Changes to a nanobody designed against a bacterial heme-binding protein

The target, a bacterial heme-binding protein: MSSENIPEIAVSSLSLSSAATIVDAALVLGRRSNFKPLTVAVLDAGGHLVAFKREDASGILRPQIAVGKAWGALGMRLGGRVLAQRAEAHPGFYNALNAVSEGRMVPVPGGVLVRGTDNAVIGAVGISGDIPDNDERCAIAGIEQAGLIADAG

The starting nanobody: QVQLQESGGGLVQAGGSLRLSCAASGNIFSIYAMGWYRQAPGKERELVASISFFGKTKYADSVKGRFTISRDNAKNTVYLQMNSLKPEDTAVYYCAAMPVELLSSNKNRESAYQYWGQGTQVTVSS

Predicted complex (target, then binder):
Amino acid sequence: MSSENIPEIAVSSLSLSSAATIVDAALVLGRRSNFKPLTVAVLDAGGHLVAFKREDASGILRPQIAVGKAWGALGMRLGGRVLAQRAEAHPGFYNALNAVSEGRMVPVPGGVLVRGTDNAVIGAVGISGDIPDNDERCAIAGIEQAGLIADAG
Amino acid sequence: QVQLQESGGGLVQAGGSLRLSCAASGNIFSIYAMGWYRQAPGKERELVASISFFGKTKYADSVKGRFTISRDNAKNTVYLQMNSLKPEDTAVYYCAAMPVELLSSNKNRESAYQYWGQGTQVTVSS
Repeated sequence: MSSENIPEIAVSSLSLSSAATIVDAALVLGRRSNFKPLTVAVLDAGGHLVAFKREDASGILRPQIAVGKAWGALGMRLGGRVLAQRAEAHPGFYNALNAVSEGRMVPVPGGVLVRGTDNAVIGAVGISGDIPDNDERCAIAGIEQAGLIADAG
Repeated sequence: QVQLQESGGGLVQAGGSLRLSCAASGNIFSIYAMGWYRQAPGKERELVASISFFGKTKYADSVKGRFTISRDNAKNTVYLQMNSLKPEDTAVYYCAAMPVELLSSNKNRESAYQYWGQGTQVTVSS
């Protein structure tokens, strides 16, 4: 098979413009709703950080949690809500995943896949700071404000 | 804790226009989105248009290009401008509001709209 007949493998990925919109809209919802200080991380399809903000007084562990929620969602291609349900149902497997990922995965709500209009996963959002349900709500709102499709699980 | 007051319904000739208003009061900062649903006799209630507090809009295919949803933040009021009305637009129109606590990935699901107005009749004669 010649190289001309093998299509280039391309992965659609989240732009900086969309990532910045997601971060800002997530924080706006958090402030309007009077949630605890949030940290928001947006990863592209390759798992690379594209945009990040940490509100004043958001704790120093929150950046790692936010990234870990997004990274775990990308790694499993499942939103954090489903990951949390599966971790509860299969704790042995999720302990093994924690070891395999070297602690890079946080399987709780607040990690939300970003899908393009063609339904392809193009990135993920991870938020930490309030309860996991509220983190998830802010991620969903941010993704939708960017005109993209949120998949929380 | 959120009250919705609708106005602007009535009888109109086909091709005409109407503007519906929905004023929100109470705990308005809990609202993520507001929208208009309609129900014709013998049919299921359906989304017509919605607007988030960011201003992001969504429309049913049957009304795109004819209806416009908008929001006046100072008055906490949402409007539905209905142009080029057709007899099939005849229905009771309901204002509805979705609290942030019910926001999920299925943002258009009717069950997430917790607060509802009483409805206003729109009748389009041929």

The site was mostly helical. One stretch of the target supplied Ala25, Val28, Leu29 and Arg32, and another Arg137, Ile140, Ala141, Glu144 and Gln145, followed by Ala150 on a strand and Ala152 in a loop. Numbering is sequential along each chain and follows no antibody scheme. All structures and binding outcomes here were computed, not measured. Each round changed the binder, starting from the incumbent, the best design so far.

Round 1 combined Phe53Val in CDR2 with Glu101Ser in CDR3, and the variant ranked far below the incumbent for predicted binding. Binder Phe53 had rested on target Val28, Leu29 and Arg32, while the backbone of binder Glu101 hydrogen-bonded to target Arg137. The variant could not be placed reliably, and this round alone could not assign blame.

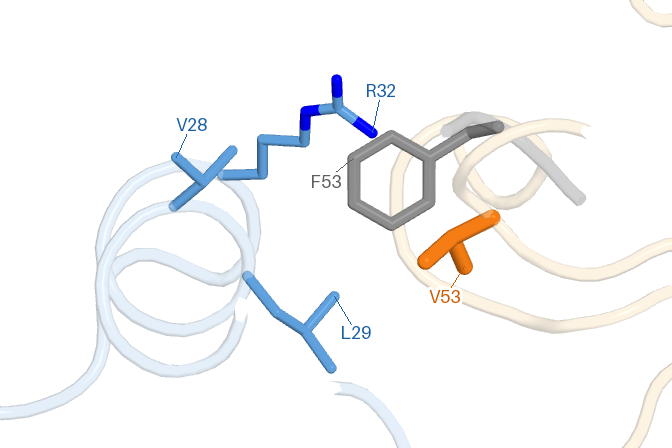
Phe53Val beside target Val28, Leu29 and Arg32, with the old side chain gray, the new one orange and target residues blue. Throughout, dashed lines are the polar contacts of just the one model drawn; the text counts only contacts that most of the models share.

In round 2, Phe54Leu in CDR2 lowered predicted binding. Leucine still touched target Ala25, Val28 and Gln145, but the pose shifted. Binder Ile31 settled against target Leu29 and Arg32, while binder Tyr32 lost target Ala141 and Glu144. The ring at 54 probably helped seat the neighboring loop.

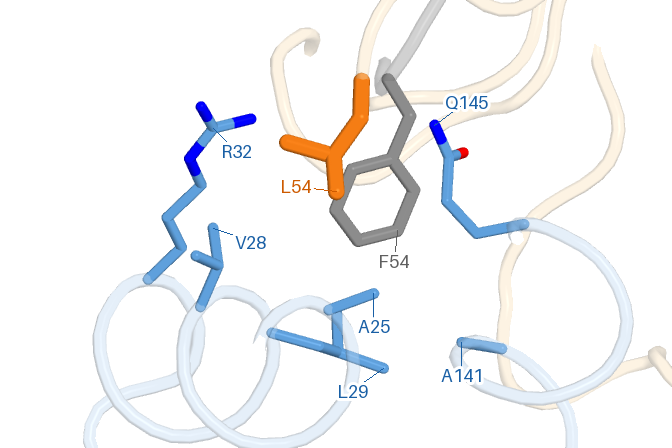
Phe54Leu with target Ala25, Val28 and Gln145.

With Leu103Tyr in CDR3, in round 3, binding was expected to fall far below the incumbent's. The leucine had lain against target Arg137, Ile140 and Ala141. No dependable pose emerged with tyrosine, suggesting that the larger ring fitted this patch poorly.

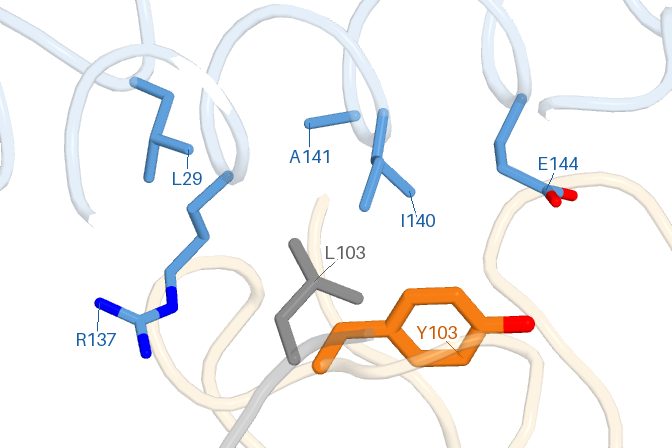
Leu103Tyr with target Arg137, Ile140 and Ala141.

Round 4 tried Glu101Ser alone and gave a predicted hit comparable to the incumbent, which stayed. The hydrogen bond to target Arg137 survived, as it used the binder's backbone. In hindsight, Phe53Val was the likelier culprit in round 1.

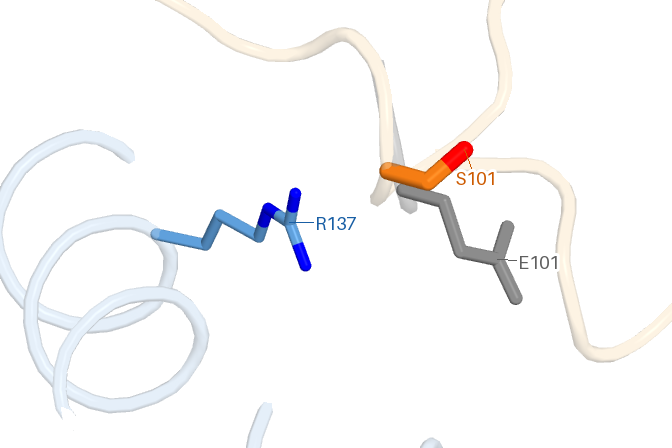
Glu101Ser with target Arg137.

Round 5 paired Glu101Ser with Leu102Arg, and the variant ranked above the incumbent for predicted binding. Binder Ser101 kept the backbone bond to target Arg137, and neither leucine nor arginine at 102 held a steady target contact. Since serine alone had been neutral, the arginine seemed to matter, at least in this pairing, though the contacts did not show why. Both changes were carried forward.

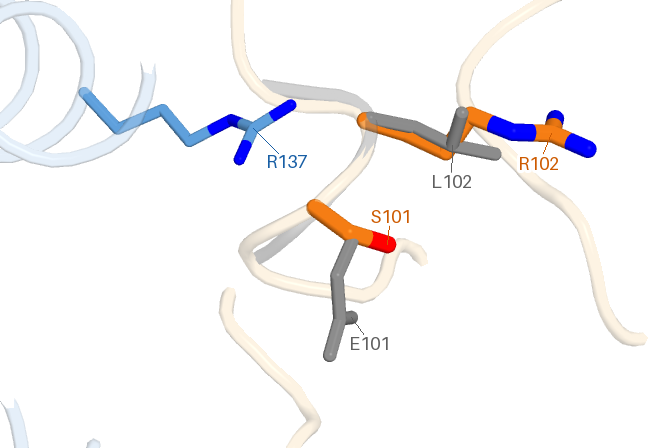
Glu101Ser and Leu102Arg with target Arg137.

In round 6, Phe29Arg in CDR1 raised predicted binding. The binder's backbone here already hydrogen-bonded to target Arg32, and the arginine kept that link while adding a hydrogen bond to the same residue's backbone. Phenylalanine has no side-chain donor, which plausibly explained the gain. This variant became the incumbent.

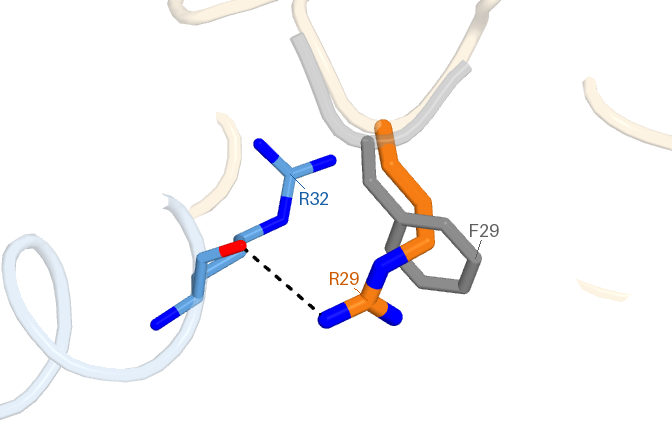
Phe29Arg with target Arg32.

With Phe53Ile, in round 7, binding was expected to stay level. Isoleucine kept its packing against target Arg32 but lost target Val28 and Leu29, and the backbone bonds from binder Arg29 and Ile31 to target Arg32 went too. The contacts did not explain why this cost so little. The incumbent kept Phe53.

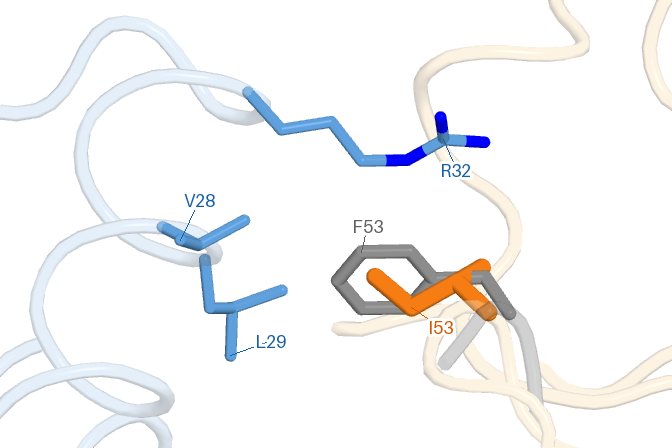
Phe53Ile with target Val28, Leu29 and Arg32.

Round 8 introduced Arg109Tyr in CDR3, giving a weaker predicted hit than the incumbent. The arginine had formed a salt bridge with target Glu144, whereas the uncharged tyrosine found no lasting partner. Losing the charge pair was the likely cost, although binder Phe54 also came away from target Ala141.

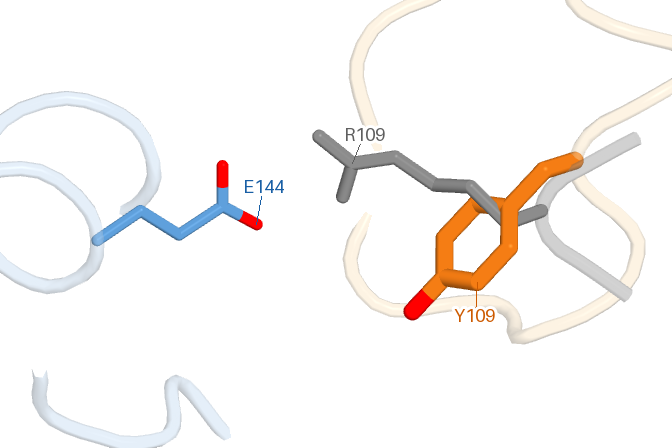
Arg109Tyr with target Glu144.

Round 9 applied Leu103Tyr to the current incumbent, and the variant ranked far lower for predicted binding. This time there was a pose: tyrosine touched target Ile140 and Ala141 and hydrogen-bonded to target Glu144, but gave up leucine's contact with target Arg137. Binder Tyr32 lost both target Ala141 and Glu144, so the new ring apparently made its bond at the expense of an existing anchor.

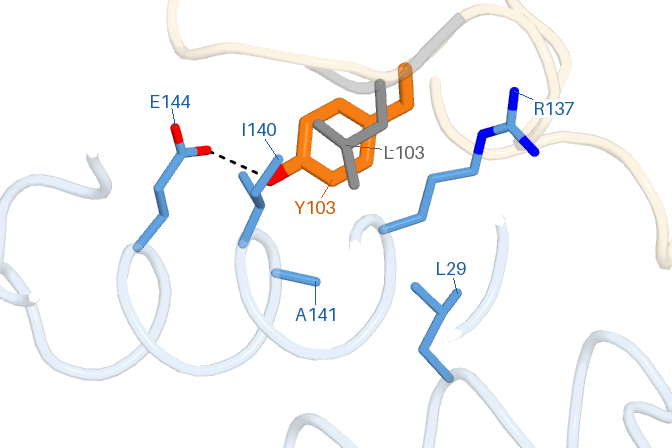
Leu103Tyr with target Arg137, Ile140, Ala141 and Glu144.

In round 10, Phe54Tyr kept predicted binding steady. The ring still covered target Ala25, Val28, Ala141 and Gln145, and tyrosine added a hydrogen bond to the backbone of target Ala25. That bond may only have repaid the cost of taking a hydroxyl out of water. The change was not kept.

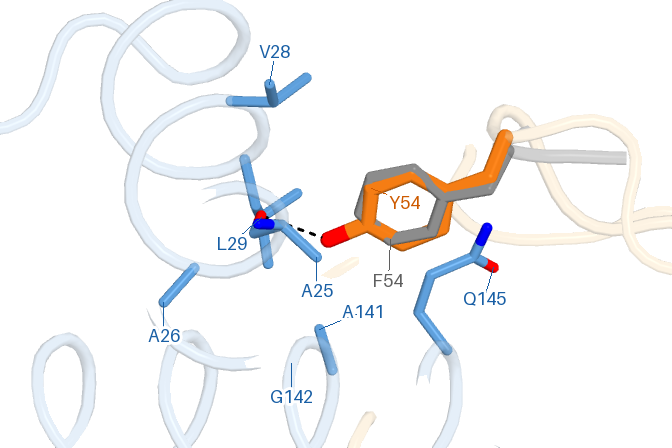
Phe54Tyr with target Ala25, Val28, Ala141 and Gln145.

With Tyr32Leu in CDR1 and Phe53Leu together, in round 11, binding was expected to drop sharply. Binder Leu32 only grazed target Leu29 and Ala141 and could not replace tyrosine's hydrogen bond to target Glu144. Binder Leu53 held target Arg32 but lost target Val28 and Leu29. Isoleucine at 53 had tolerated a similar loss, which cast suspicion on Tyr32Leu, but neither leucine was tested alone.

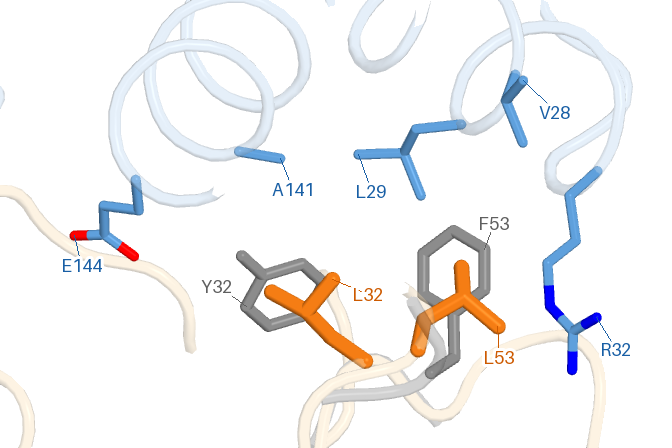
Tyr32Leu and Phe53Leu with target Val28, Leu29, Arg32, Ala141 and Glu144.

Round 12 tried Phe54Trp, a weaker predicted hit than the incumbent. Tryptophan retained target Ala25, Ala141 and Gln145 but lost target Val28. Taken with leucine and tyrosine, this suggested that the patch was best matched by a single six-membered ring.

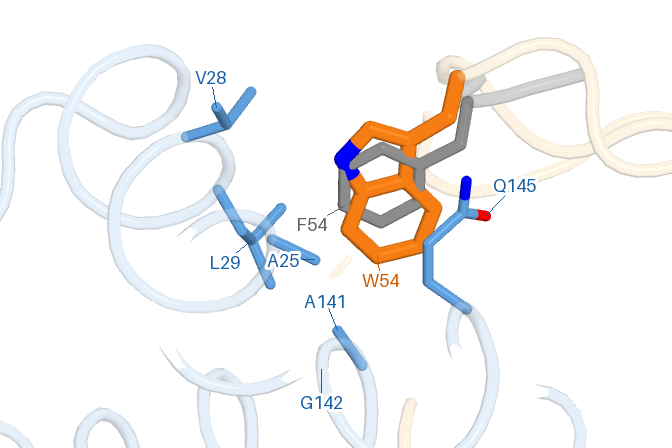
Phe54Trp with target Ala25, Val28, Ala141 and Gln145.

In round 13, the Tyr32Trp variant ranked below the incumbent for predicted binding. The indole kept target Ala141 and reached target Leu29, but the hydrogen bond to target Glu144 disappeared, and binder Phe54 lost target Ala141. Extra nonpolar surface seemed a poor substitute for a hydroxyl placed at the carboxylate.

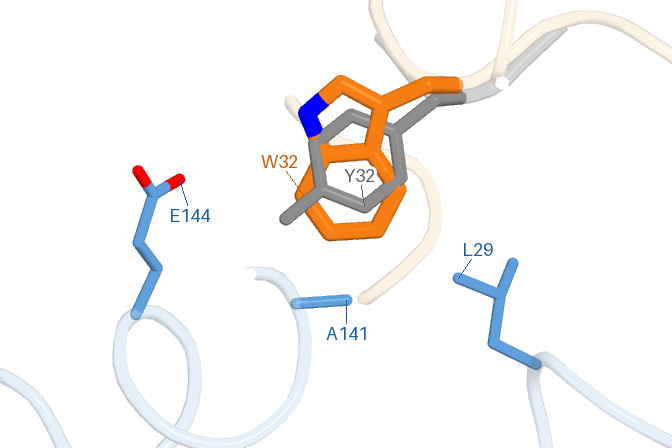
Tyr32Trp with target Leu29, Ala141 and Glu144.

In round 14, Ile28Leu in CDR1 left predicted binding about the same. Isoleucine had only brushed target Arg32, and with leucine the binder's backbone hydrogen-bonded to it. Neither side chain appeared to contribute much, and the incumbent stayed.

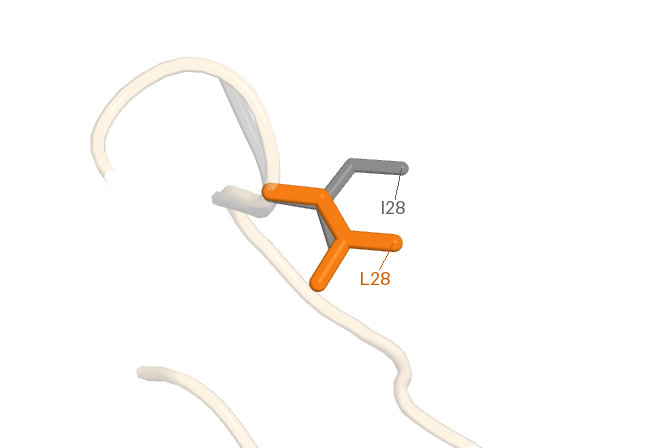
Ile28Leu, with no target residue near enough to be drawn.

With Leu103Arg, in round 15, binding was expected to decrease greatly. Leucine's packing against target Arg137, Ile140 and Ala141 gave way to a complex that could not be modelled with confidence. A long, positive side chain probably suited neither the nonpolar patch nor the target arginine beside it.

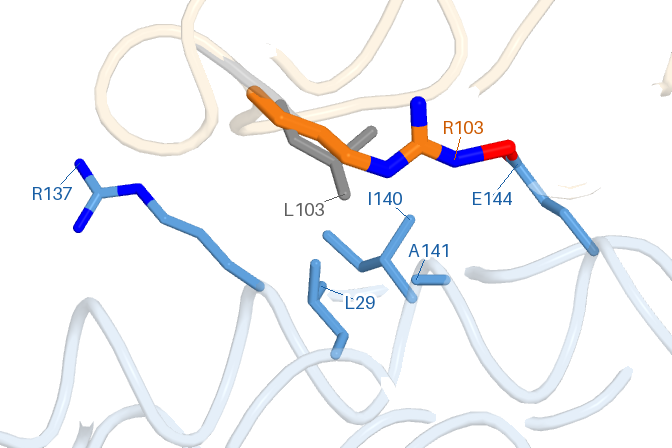
Leu103Arg with target Arg137, Ile140 and Ala141.

Round 16 introduced Ser105Lys in CDR3, giving a weaker predicted hit than the incumbent. Serine had sat against target Ala150 and hydrogen-bonded to the backbone of target Ala152. Lysine lost both and brought its charge close to target Arg137, where repulsion may have added to the cost.

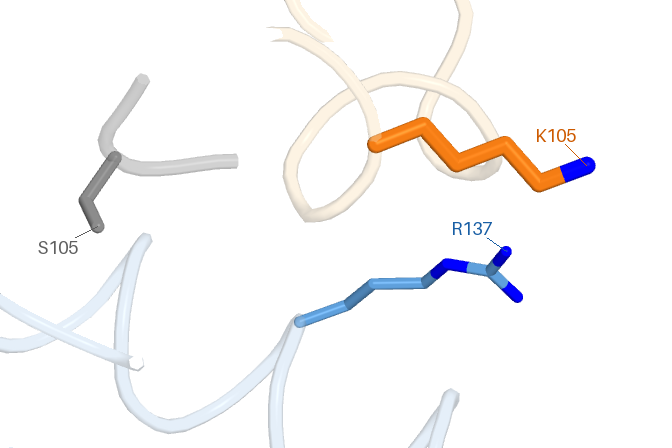
Ser105Lys with target Arg137, the old binder overlaid on the new pose.

The best design overall was the round 6 variant, carrying Phe29Arg, Glu101Ser and Leu102Arg. It ranked far above the starting nanobody for predicted binding, and its interface was modelled with confidence.

Its sequence: QVQLQESGGGLVQAGGSLRLSCAASGNIRSIYAMGWYRQAPGKERELVASISFFGKTKYADSVKGRFTISRDNAKNTVYLQMNSLKPEDTAVYYCAAMPVSRLSSNKNRESAYQYWGQGTQVTVSS

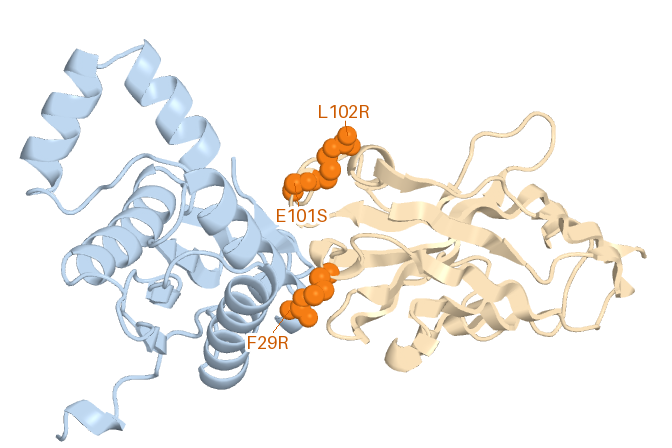
The whole final complex, with the target pale blue, the binder pale orange and side chains that differ from the start as orange spheres.

Against this target, the predictions favored closely fitted nonpolar side chains on the helices. On the binder, that meant leucine at 103, phenylalanine or tyrosine at 54, and phenylalanine or isoleucine at 53. They also favored specific polar partners: binder Tyr32 and Arg109 for target Glu144, binder Arg29 for the backbone of target Arg32, and the small binder Ser105 for the backbone of target Ala152. Binder position 101 worked through its backbone and accepted glutamate or serine, and arginine at 102 was favored alongside that serine without any steady contact. The choices to avoid were tyrosine or arginine at 103 above all, then leucine or tryptophan at 54, lysine at 105, and replacements that gave up the bonds to target Glu144. Valine at 53 also remained suspect.